The target was the N-terminal region (HSDR_N) of a type I restriction enzyme R protein from Bacillota. Its site consisted mostly of loops, with a group of basic side chains in the middle, a glycine-containing loop on one side and a proline-tyrosine pair on the other.

Target sequence: MKKEFYQRKINDIITKCPIEAGVEILVYRLLDECIDDTKLSLVDINRIWKNQDERLITDGGVPDIAVLSNDFVFKDTDKGKCYGFVEVKSTEISLRETEKFLGESKNVEHFIYTNGLVWKYYKGNKLEKEYNLIKGKKLPYSISPVEIDEHEFIELQSFIKTIKWNN

Starting minibinder, 71 residues: MSRNLSPEQARELVKDLREILPLLYTAIGAVKEAAKIVVGKDYEMLDFLDHMEDILQLVVEYIEALIEEYQ

Co-folded model of the target and the binder:
């Protein structure tokens, strides 16, 4: 994904409707461009009820996005695996290790935590990478546009492409 | 975050904000303890409590920015 596209989309969210749902759509789009879909399935699971597939349910509830094996079949626990989760917050929310976060991340090898401006990657429940995409700071409730750092944005995408989800 | 304030108004604002902060941290602590009770048990309540913690923390960050501006 090009920096100019991400910057325009994230600023549309910040200035026009700064809610989590818009950030999730942009996050999904970036991940879908980075993850090898010949081996992995990226799926929005945000609205699954907790009794539908136990592989997608955590002590923190149902995460926003799952990274699945291509042979994963819904409600068939003998077919496929969940390799990791992604949790998305709105651009206003600082990323903190809350009880919900800990419940979602503790039993997966790969976890991405993001508000669209900061991206954190946890491997084996340990923070391994963090990318702050903006130049300067975004103040709380500010509607001023952010500038995306191109080097950080390229590094983020390059890193996501290196994640070995299926190990 | 500009408020058109006199130096005296700014001092009073900062004083009030510094009195509010410990109350908000107490509220955040209570929400965190409630989340510990329901984690793994009541996912709807956990989600609500997590959202509440997010909003309380955002208000804290807003207050801290105001204090930094006007102190």
């Amino acid at each position: 994904m090009k920096k100019e596209f991400y910057q325009r989309k994230i600023n549309d969210i910040i200035t026009k409707c700064p809610i989590e749902a818009g950030v999730e759509i942009l996050v999904y789009r970036l991940l879908d461009e980075c993850i090898d879909d010949t081996k992995l399935s990226l799926v929005d699971i945000n609205r699954i009820w907790k009794n539908q597939d136990e592989r997608l349910i955590t002590d923190g509830g149902v995460p926003d996005i799952a990274v699945l094996s291509n042979d994963f079949v819904f409600k068939d626990t003998d077919k496929g695996k969940c390799y990791g989760f992604v949790e998305v917050k709105s651009t206003e929310i600082s990323l903190r290790e809350t009880e919900k976060f800990l419940g979602e991340s503790k039993n997966v090898e790969h976890f991405i935590y993001t508000n669209g401006l900061v991206w954190k990657y946890y491997k084996g429940n340990k923070l391994e990478k963090e990318y702050n995409l903006i130049k300067g700071k975004k103040l709380p409730y500010s509607i001023s546009p952010v500038e995306i750092d191109e080097h950080e944005f390229i590094e983020l995408q390059s890193f996501i492409k290196t994640i070995k989800w299926n190990n | 975050m500009s408020r058109n304030l006199s130096p005296e108004q700014a001092r009073e604002l900062v004083k009030d904000l510094r009195e509010i902060l410990p109350l908000l941290y107490t509220a955040i602590g209570a929400v965190k303890e409630a989340a510990k009770i329901v984690v793994g048990k009541d996912y709807e309540m956990l989600d609500f409590l997590d959202h509440m913690e997010d909003i309380l923390q955002l208000v804290v960050e807003y207050i801290e920015a105001l204090i930094e501006e006007y102190q």

The binder met this site mainly through its second helix, with further contacts from the end of its first helix and the connecting loop. All structures and effects on binding were computed predictions, and none was measured. Each candidate was made from, and compared with, the best design at that point, called the parent sequence.

## Candidate 1

What Val39Tyr, Leu46Gln and Asp50Gln did was sharply reduce predicted binding. In the parent sequence, Val39 lay against target Asp59, Leu46 against target Gly60 and Lys100, and Asp50 formed a salt bridge to target Lys89 and a hydrogen bond to Thr98. The candidate could not be placed reliably, so its contacts were unknown. Losing both a charge and a nonpolar contact was a plausible cause.

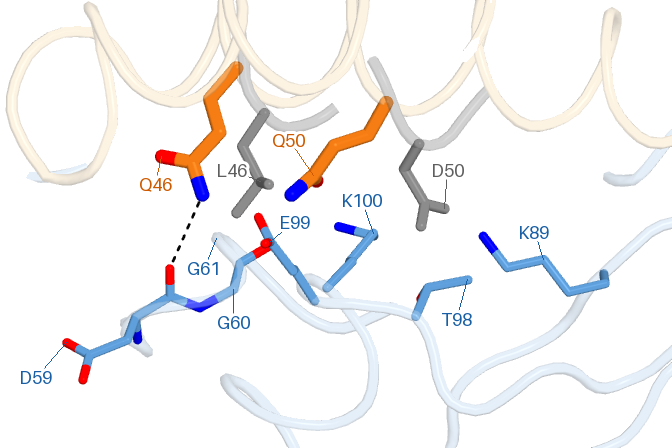
Leu46Gln and Asp50Gln near target Gly60, Lys89, Thr98 and Lys100, with old side chains in gray, new ones in orange and target residues in blue. These views use one predicted model apiece and draw its polar contacts as dashes; the text counts only contacts that most of the models share.

## Candidate 2

Asp47Ser with Glu61Arg appeared detrimental to modelled binding. Binder Asp47 had paired with target Lys100, and binder Glu61 had hydrogen-bonded to target Ser94. No dependable complex emerged, but serine could not have kept the charge pairing, and arginine brought positive charge toward an already basic site.

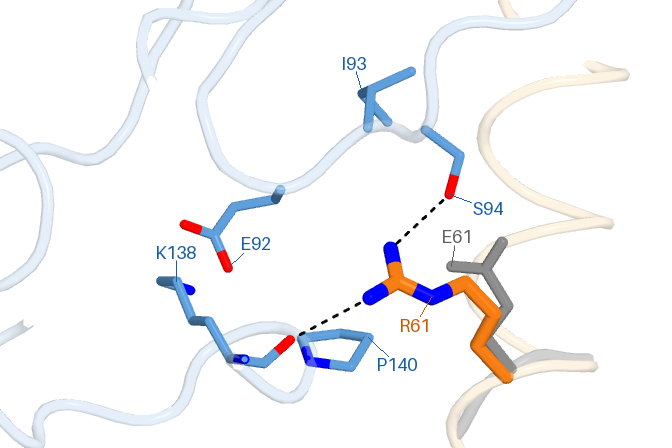
Glu61Arg with target Glu92, Ser94, Lys138 and Pro140.

## Candidate 3

Tyr43Ser and Leu58Phe, applied to this binder, yielded a much looser predicted binder. Binder Tyr43 had rested against target Lys50, Ile57, Asp59 and Gly61, and binder Leu58 against target Glu92, Pro140 and Tyr141. The new binding geometry was uncertain. Serine probably left the loop uncovered, while the rigid phenylalanine ring may have fitted less well than leucine.

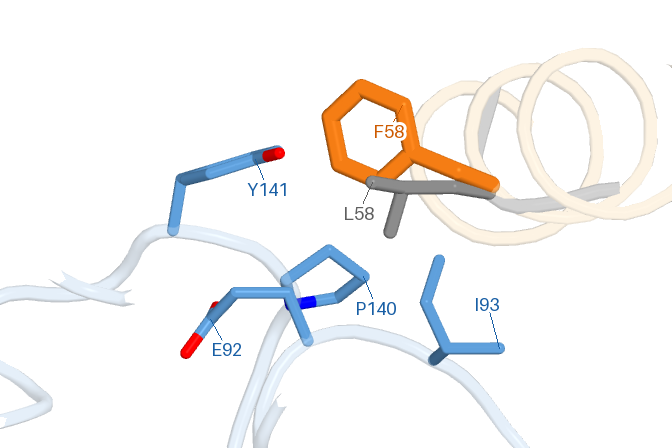
Leu58Phe beside target Glu92, Ile93, Pro140 and Tyr141.

## Candidate 4

After Asp47His and Asp50Ser, the binder was predicted to bind more loosely. Its His47 only grazed target Lys100, where aspartate had made a salt bridge. Its Ser50 still lay against Lys100 but lost the bridge to target Lys89 and the hydrogen bond to Thr98. This suggested that the lysines needed acidic partners, and that contact alone was a poor substitute.

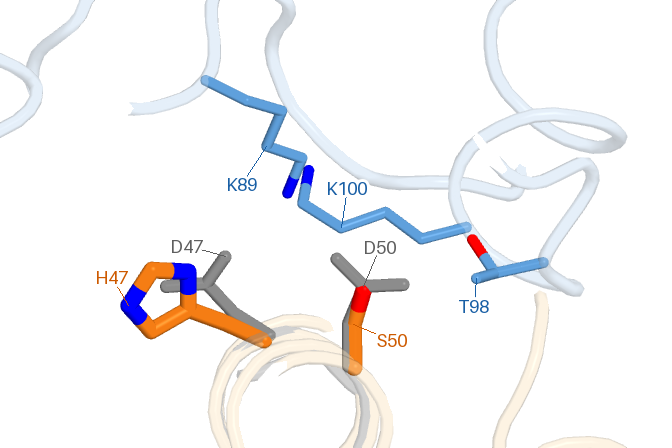
Asp50Ser and Asp47His with target Lys89, Thr98 and Lys100.

## Candidate 5

The variant carrying Tyr43Ala, Asp54Glu and Glu61Asp was expected to bind far less tightly than the parent sequence. Binder Asp54 had bridged target Lys89 and Arg96 while touching Ile93. The acidic swaps kept charge but altered reach, and alanine removed the ring that covered the target loop around Asp59. Without a reliable complex, these possible costs could not be separated.

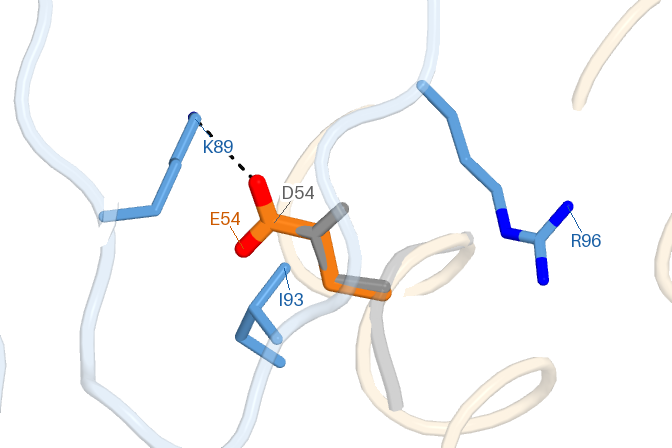
Asp54Glu among target Lys89, Ile93 and Arg96.

## Candidate 6

Under Asp50Ser, Asp54Trp and Glu61Phe, interaction with the target was predicted to be strongly disfavoured. These edits stripped the second helix of the acids that had engaged target Lys89, Ser94, Arg96 and Thr98. The candidate's placement was unresolved, but large aromatic rings seemed unlikely to satisfy such polar partners.

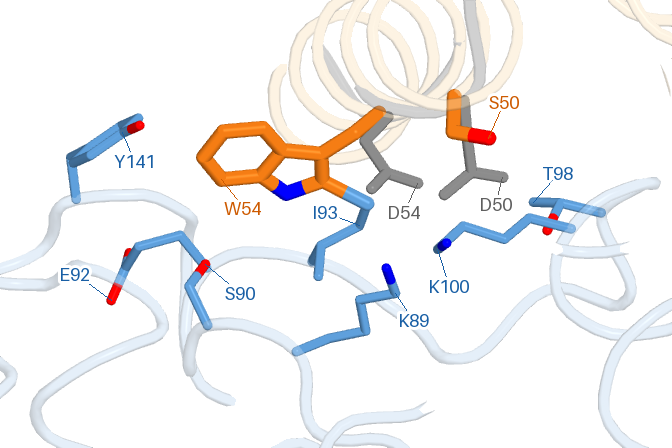
Asp54Trp and Asp50Ser near target Lys89, Ile93, Thr98 and Lys100.

## Candidate 7

The computed effect of Leu58Tyr and Tyr62Met was to reduce binding. Both new binder side chains still met target Pro140 and Tyr141, but Tyr58 lacked leucine's contact with target Glu92. A poorer fit at binder position 58 was one possible reading, although neither edit was tested alone.

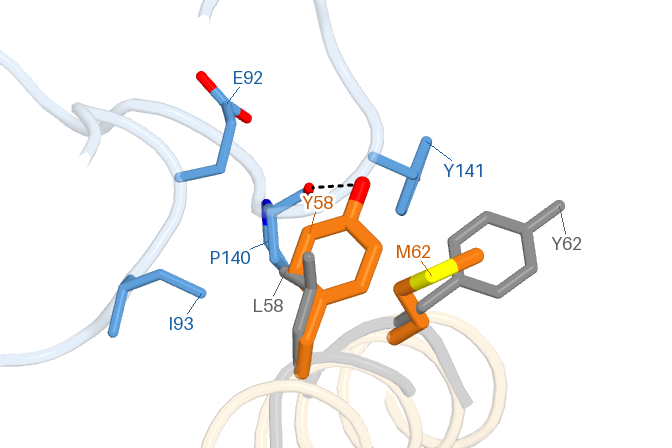
Leu58Tyr and Tyr62Met with target Glu92, Pro140 and Tyr141.

## Candidate 8

Met1His, Val59Gly and Tyr62Met appeared beneficial to predicted binding, and all three entered the parent sequence. Binder Met62 lay against target Pro140 and Tyr141, as tyrosine had. Binder Gly59 gave up valine's faint contact with Tyr141, and position 1 had no lasting target contact before or after. The contacts did not explain the gain. Still, methionine was evidently acceptable here, which cast some suspicion on Leu58Tyr in the previous candidate.

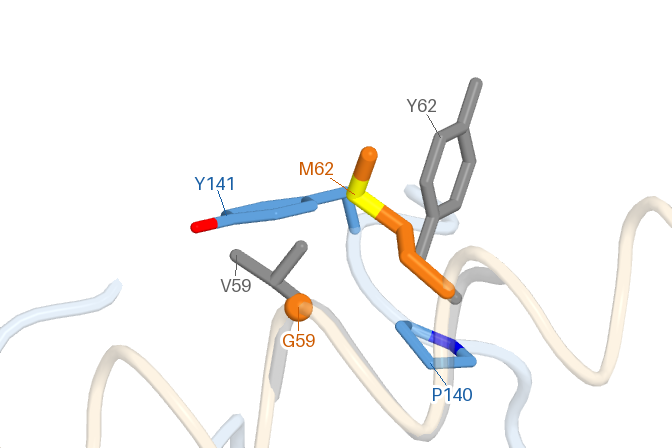
Tyr62Met and Val59Gly beside target Pro140 and Tyr141.

## Candidate 9

Applied together, Tyr43Asn, Asp50Tyr and Asp54Tyr yielded a far looser binder in the prediction. No trustworthy arrangement on the target was found. The binder had given up its ring against the target's Asp59 loop along with the aspartates paired with target Lys89, and the added tyrosines presumably offered bulk where charge had been useful.

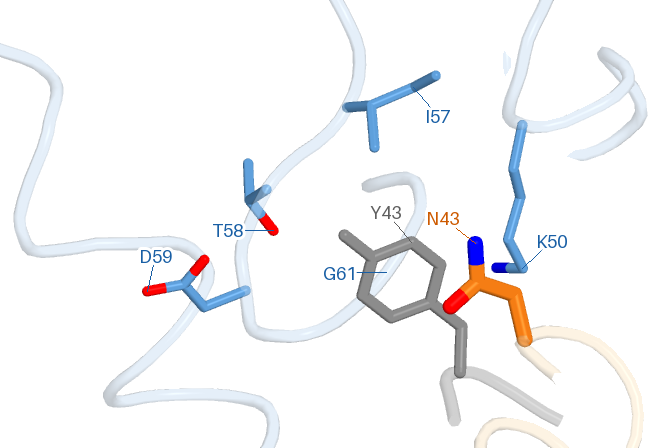
Tyr43Asn with target Lys50, Ile57, Asp59 and Gly61.

## Candidate 10

After Ala35Arg, Tyr43Phe and Met62Leu, the binder was expected to bind much more loosely. Binder Ala35, in the first helix, had sat against target Glu99, where arginine might have been too large despite its complementary charge. Phenylalanine removed only the hydroxyl of binder Tyr43, and leucine put a branched side chain where methionine had met target Pro140 and Tyr141. The modelled complex was too uncertain to show which mattered.

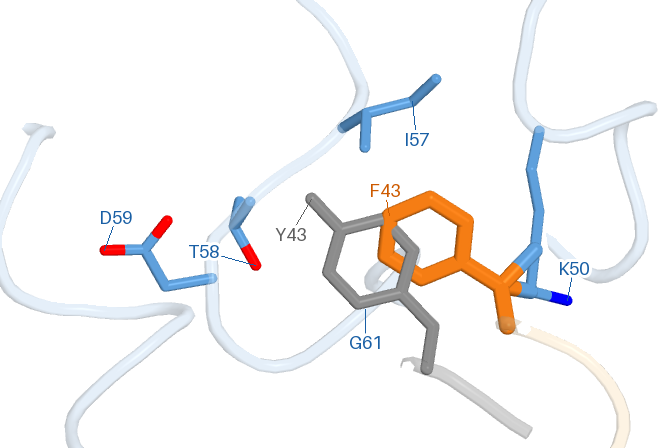
Tyr43Phe near target Lys50, Ile57, Asp59 and Gly61.

## Candidate 11

The Glu44Gly and Ile55Gln variant was predicted to bind more tightly than the parent sequence, and replaced it. Neither original residue, both in the binder's second helix, had touched the target consistently. Gly44 did not either, and Gln55 merely brushed target Ile93. So faint a contact did not account for the improvement.

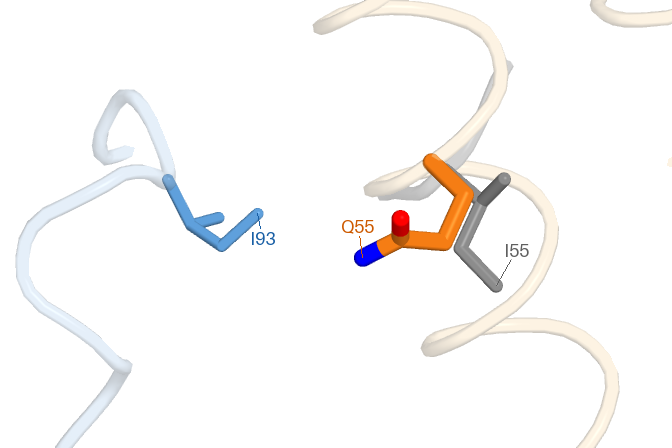
Ile55Gln beside target Ile93.

## Candidate 12

With Tyr43Asn and Gln57Tyr, the modelled interaction was disfavoured. Binder Asn43 reached only target Gly61, losing Lys50, Ile57 and Asp59, while binder Tyr57 lay against target Arg96 as glutamine had. Arg96 lost its salt bridges to binder Asp54 and Glu53, the latter a partner by this stage, and paired with binder Glu61 instead. New contacts from binder Val39 to target Glu99 and binder Glu53 to target Thr98 apparently did not offset the reduced loop coverage and rearranged charges.

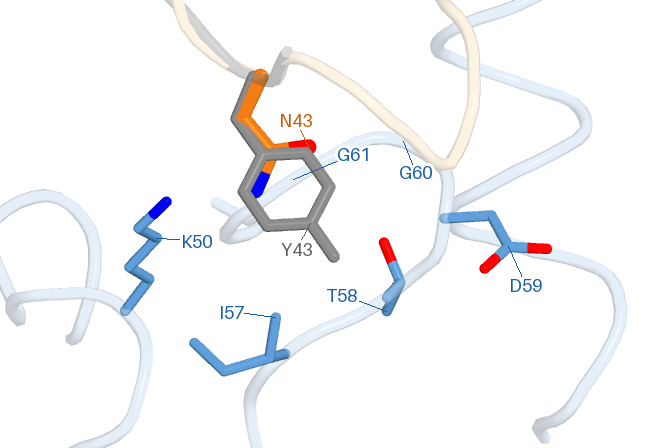
Tyr43Asn with target Lys50 and the loop from Ile57 to Gly61.

## Candidate 13

What Asp47His and Leu58Gly did was greatly reduce computed binding. Binder His47 again made only glancing contact with target Lys100. Binder Gly58 scarcely reached target Pro140 and lost Glu92 and Tyr141, and the bridge from binder Glu53 to target Arg96 disappeared. Binder Gln55, Glu61 and Ala65 gained contacts with target Tyr141, Pro140 and Leu139, respectively, but these seemed a poor exchange for the leucine and the charge pairs.

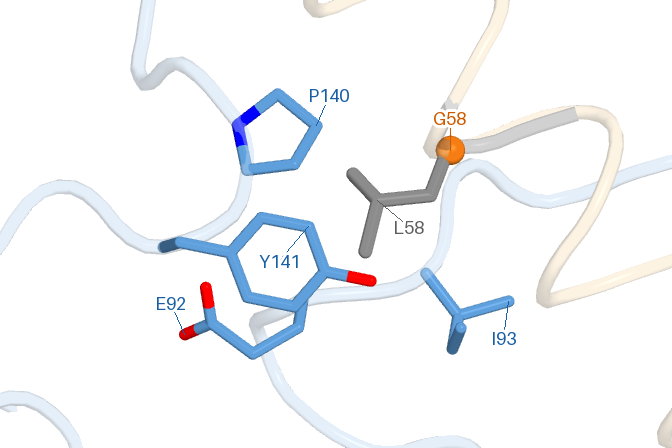
Leu58Gly near target Glu92, Ile93, Pro140 and Tyr141.

## Candidate 14

Leu17Ser with Tyr25Arg appeared beneficial to modelled binding, and both edits were carried forward. These positions in the binder's first helix had no persistent target contact in either form. Elsewhere, binder Glu53 came to rest against target Thr98. An indirect effect on how the helices sat was possible, but no direct contact explained the result.

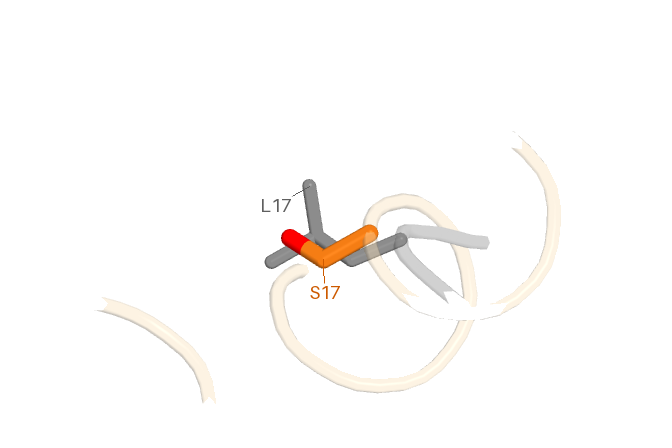
Leu17Ser, with no target residue close enough to be drawn.

## Candidate 15

Glu53Asn and Glu61Arg, applied to this binder, gave much weaker predicted binding. Binder Glu53 had formed a salt bridge with target Arg96 and lain against Thr98, whereas Asn53 hardly reached either. Binder Arg61 kept a hydrogen bond to target Ser94, added one to the Glu92 backbone and touched Pro140. Binder Gln57 and Leu58 also gained contacts, yet binder Asp54 lost its bridge to Arg96 and binder Tyr43 lost target Lys50. The broken charge pairing around Arg96 probably outweighed the additions.

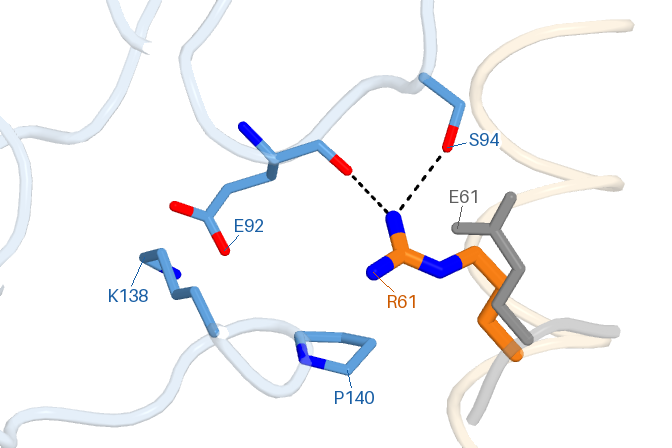
Glu61Arg among target Glu92, Ser94, Lys138 and Pro140.

## Candidate 16

After Lys32Arg and Asp54Ile, the binder was computed to bind far more loosely. Binder Ile54 touched target Lys89 and Ile93 but could not reproduce aspartate's salt bridges to Lys89 and Arg96. Binder Lys32 had only skimmed target Glu99; arginine hydrogen-bonded to the target Glu97 backbone but placed its positive charge near Arg96. Despite new hydrogen bonds from binder Tyr43 and Gln57, binder Leu58 lost target Glu92 and binder Met62 lost target Tyr141. Lost attraction and added repulsion could both have contributed.

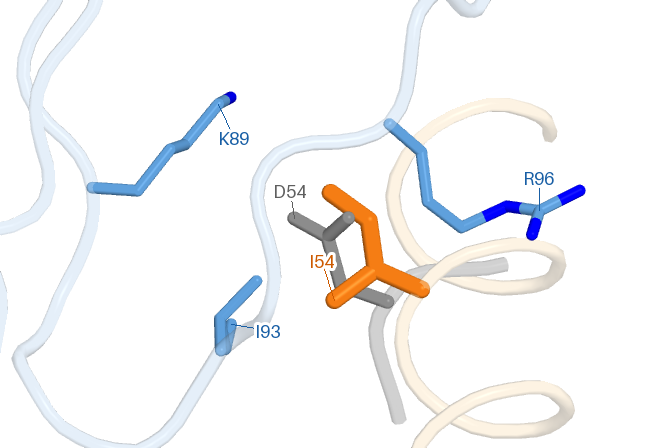
Asp54Ile with target Lys89, Ile93 and Arg96.

## Candidate 17

The variant with Lys36Asn, Gly40Asn and Asp50Trp was expected to bind much less tightly than the parent sequence. Binder Lys36 had leaned on target Glu99, and binder Gly40 had made a backbone-to-backbone hydrogen bond with target Asp59. The new contacts could not be established. Asparagine may have disturbed a turn that suited glycine, while tryptophan removed the charge facing target Lys89 and may have crowded the site.

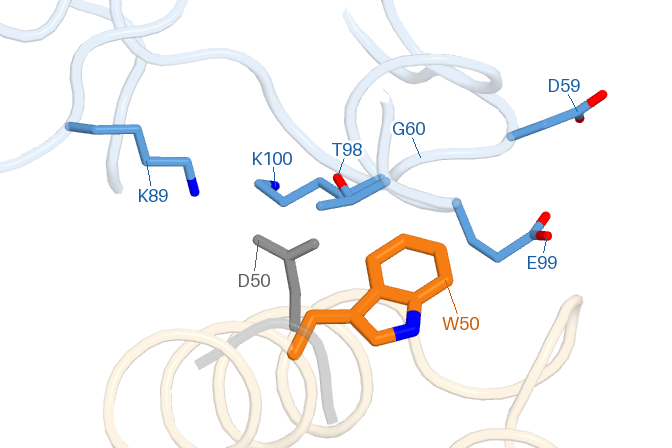
Asp50Trp near target Gly60, Lys89, Thr98 and Lys100.

## The resulting design

Candidate 14 was the best design overall, with far better predicted binding than the start and a confidently modelled interface. It carried Met1His, Leu17Ser, Tyr25Arg, Glu44Gly, Ile55Gln, Val59Gly and Tyr62Met.

Final sequence: HSRNLSPEQARELVKDSREILPLLRTAIGAVKEAAKIVVGKDYGMLDFLDHMEDQLQLGVEMIEALIEEYQ

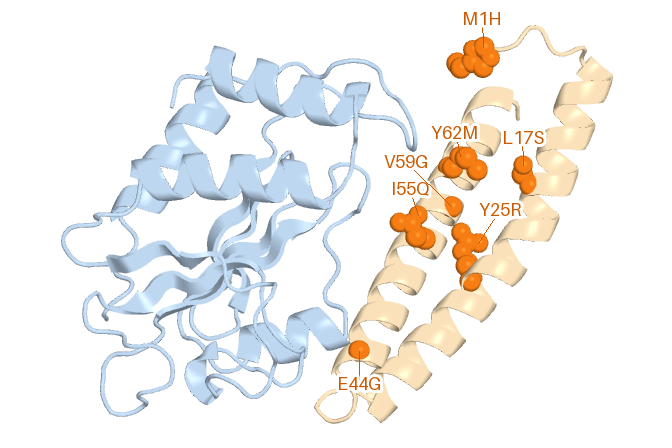
The whole final complex, with the target in pale blue, the binder in pale orange and side chains that differ from the start as orange spheres.

## What the target favoured

The predictions favoured an acidic face on the binder's second helix: Asp47 for target Lys100, Asp50 for target Lys89 and Thr98, Glu53 for target Arg96, Asp54 for target Lys89 and Arg96, and Glu61 for target Ser94. Every candidate that altered one of these fared worse, although edits always came in groups, so individual contributions remained inferences.

On one flank, the favoured designs kept binder Tyr43 across the target's Asp59 loop, supported by binder Val39 and the backbone of Gly40, with the binder's small Ala35 and its Lys36 against target Glu99. On the other, target Pro140 and Tyr141 were met by leucine at binder position 58 and methionine or tyrosine at 62.

Predicted gains came from sets of edits that lay mostly outside these contacts and left the acidic face intact. The predictions argued against neutral, bulky or positive replacements for the acids, added positive charge near target Arg96, replacing binder Tyr43, and exchanging binder Leu58 for glycine or an aromatic ring.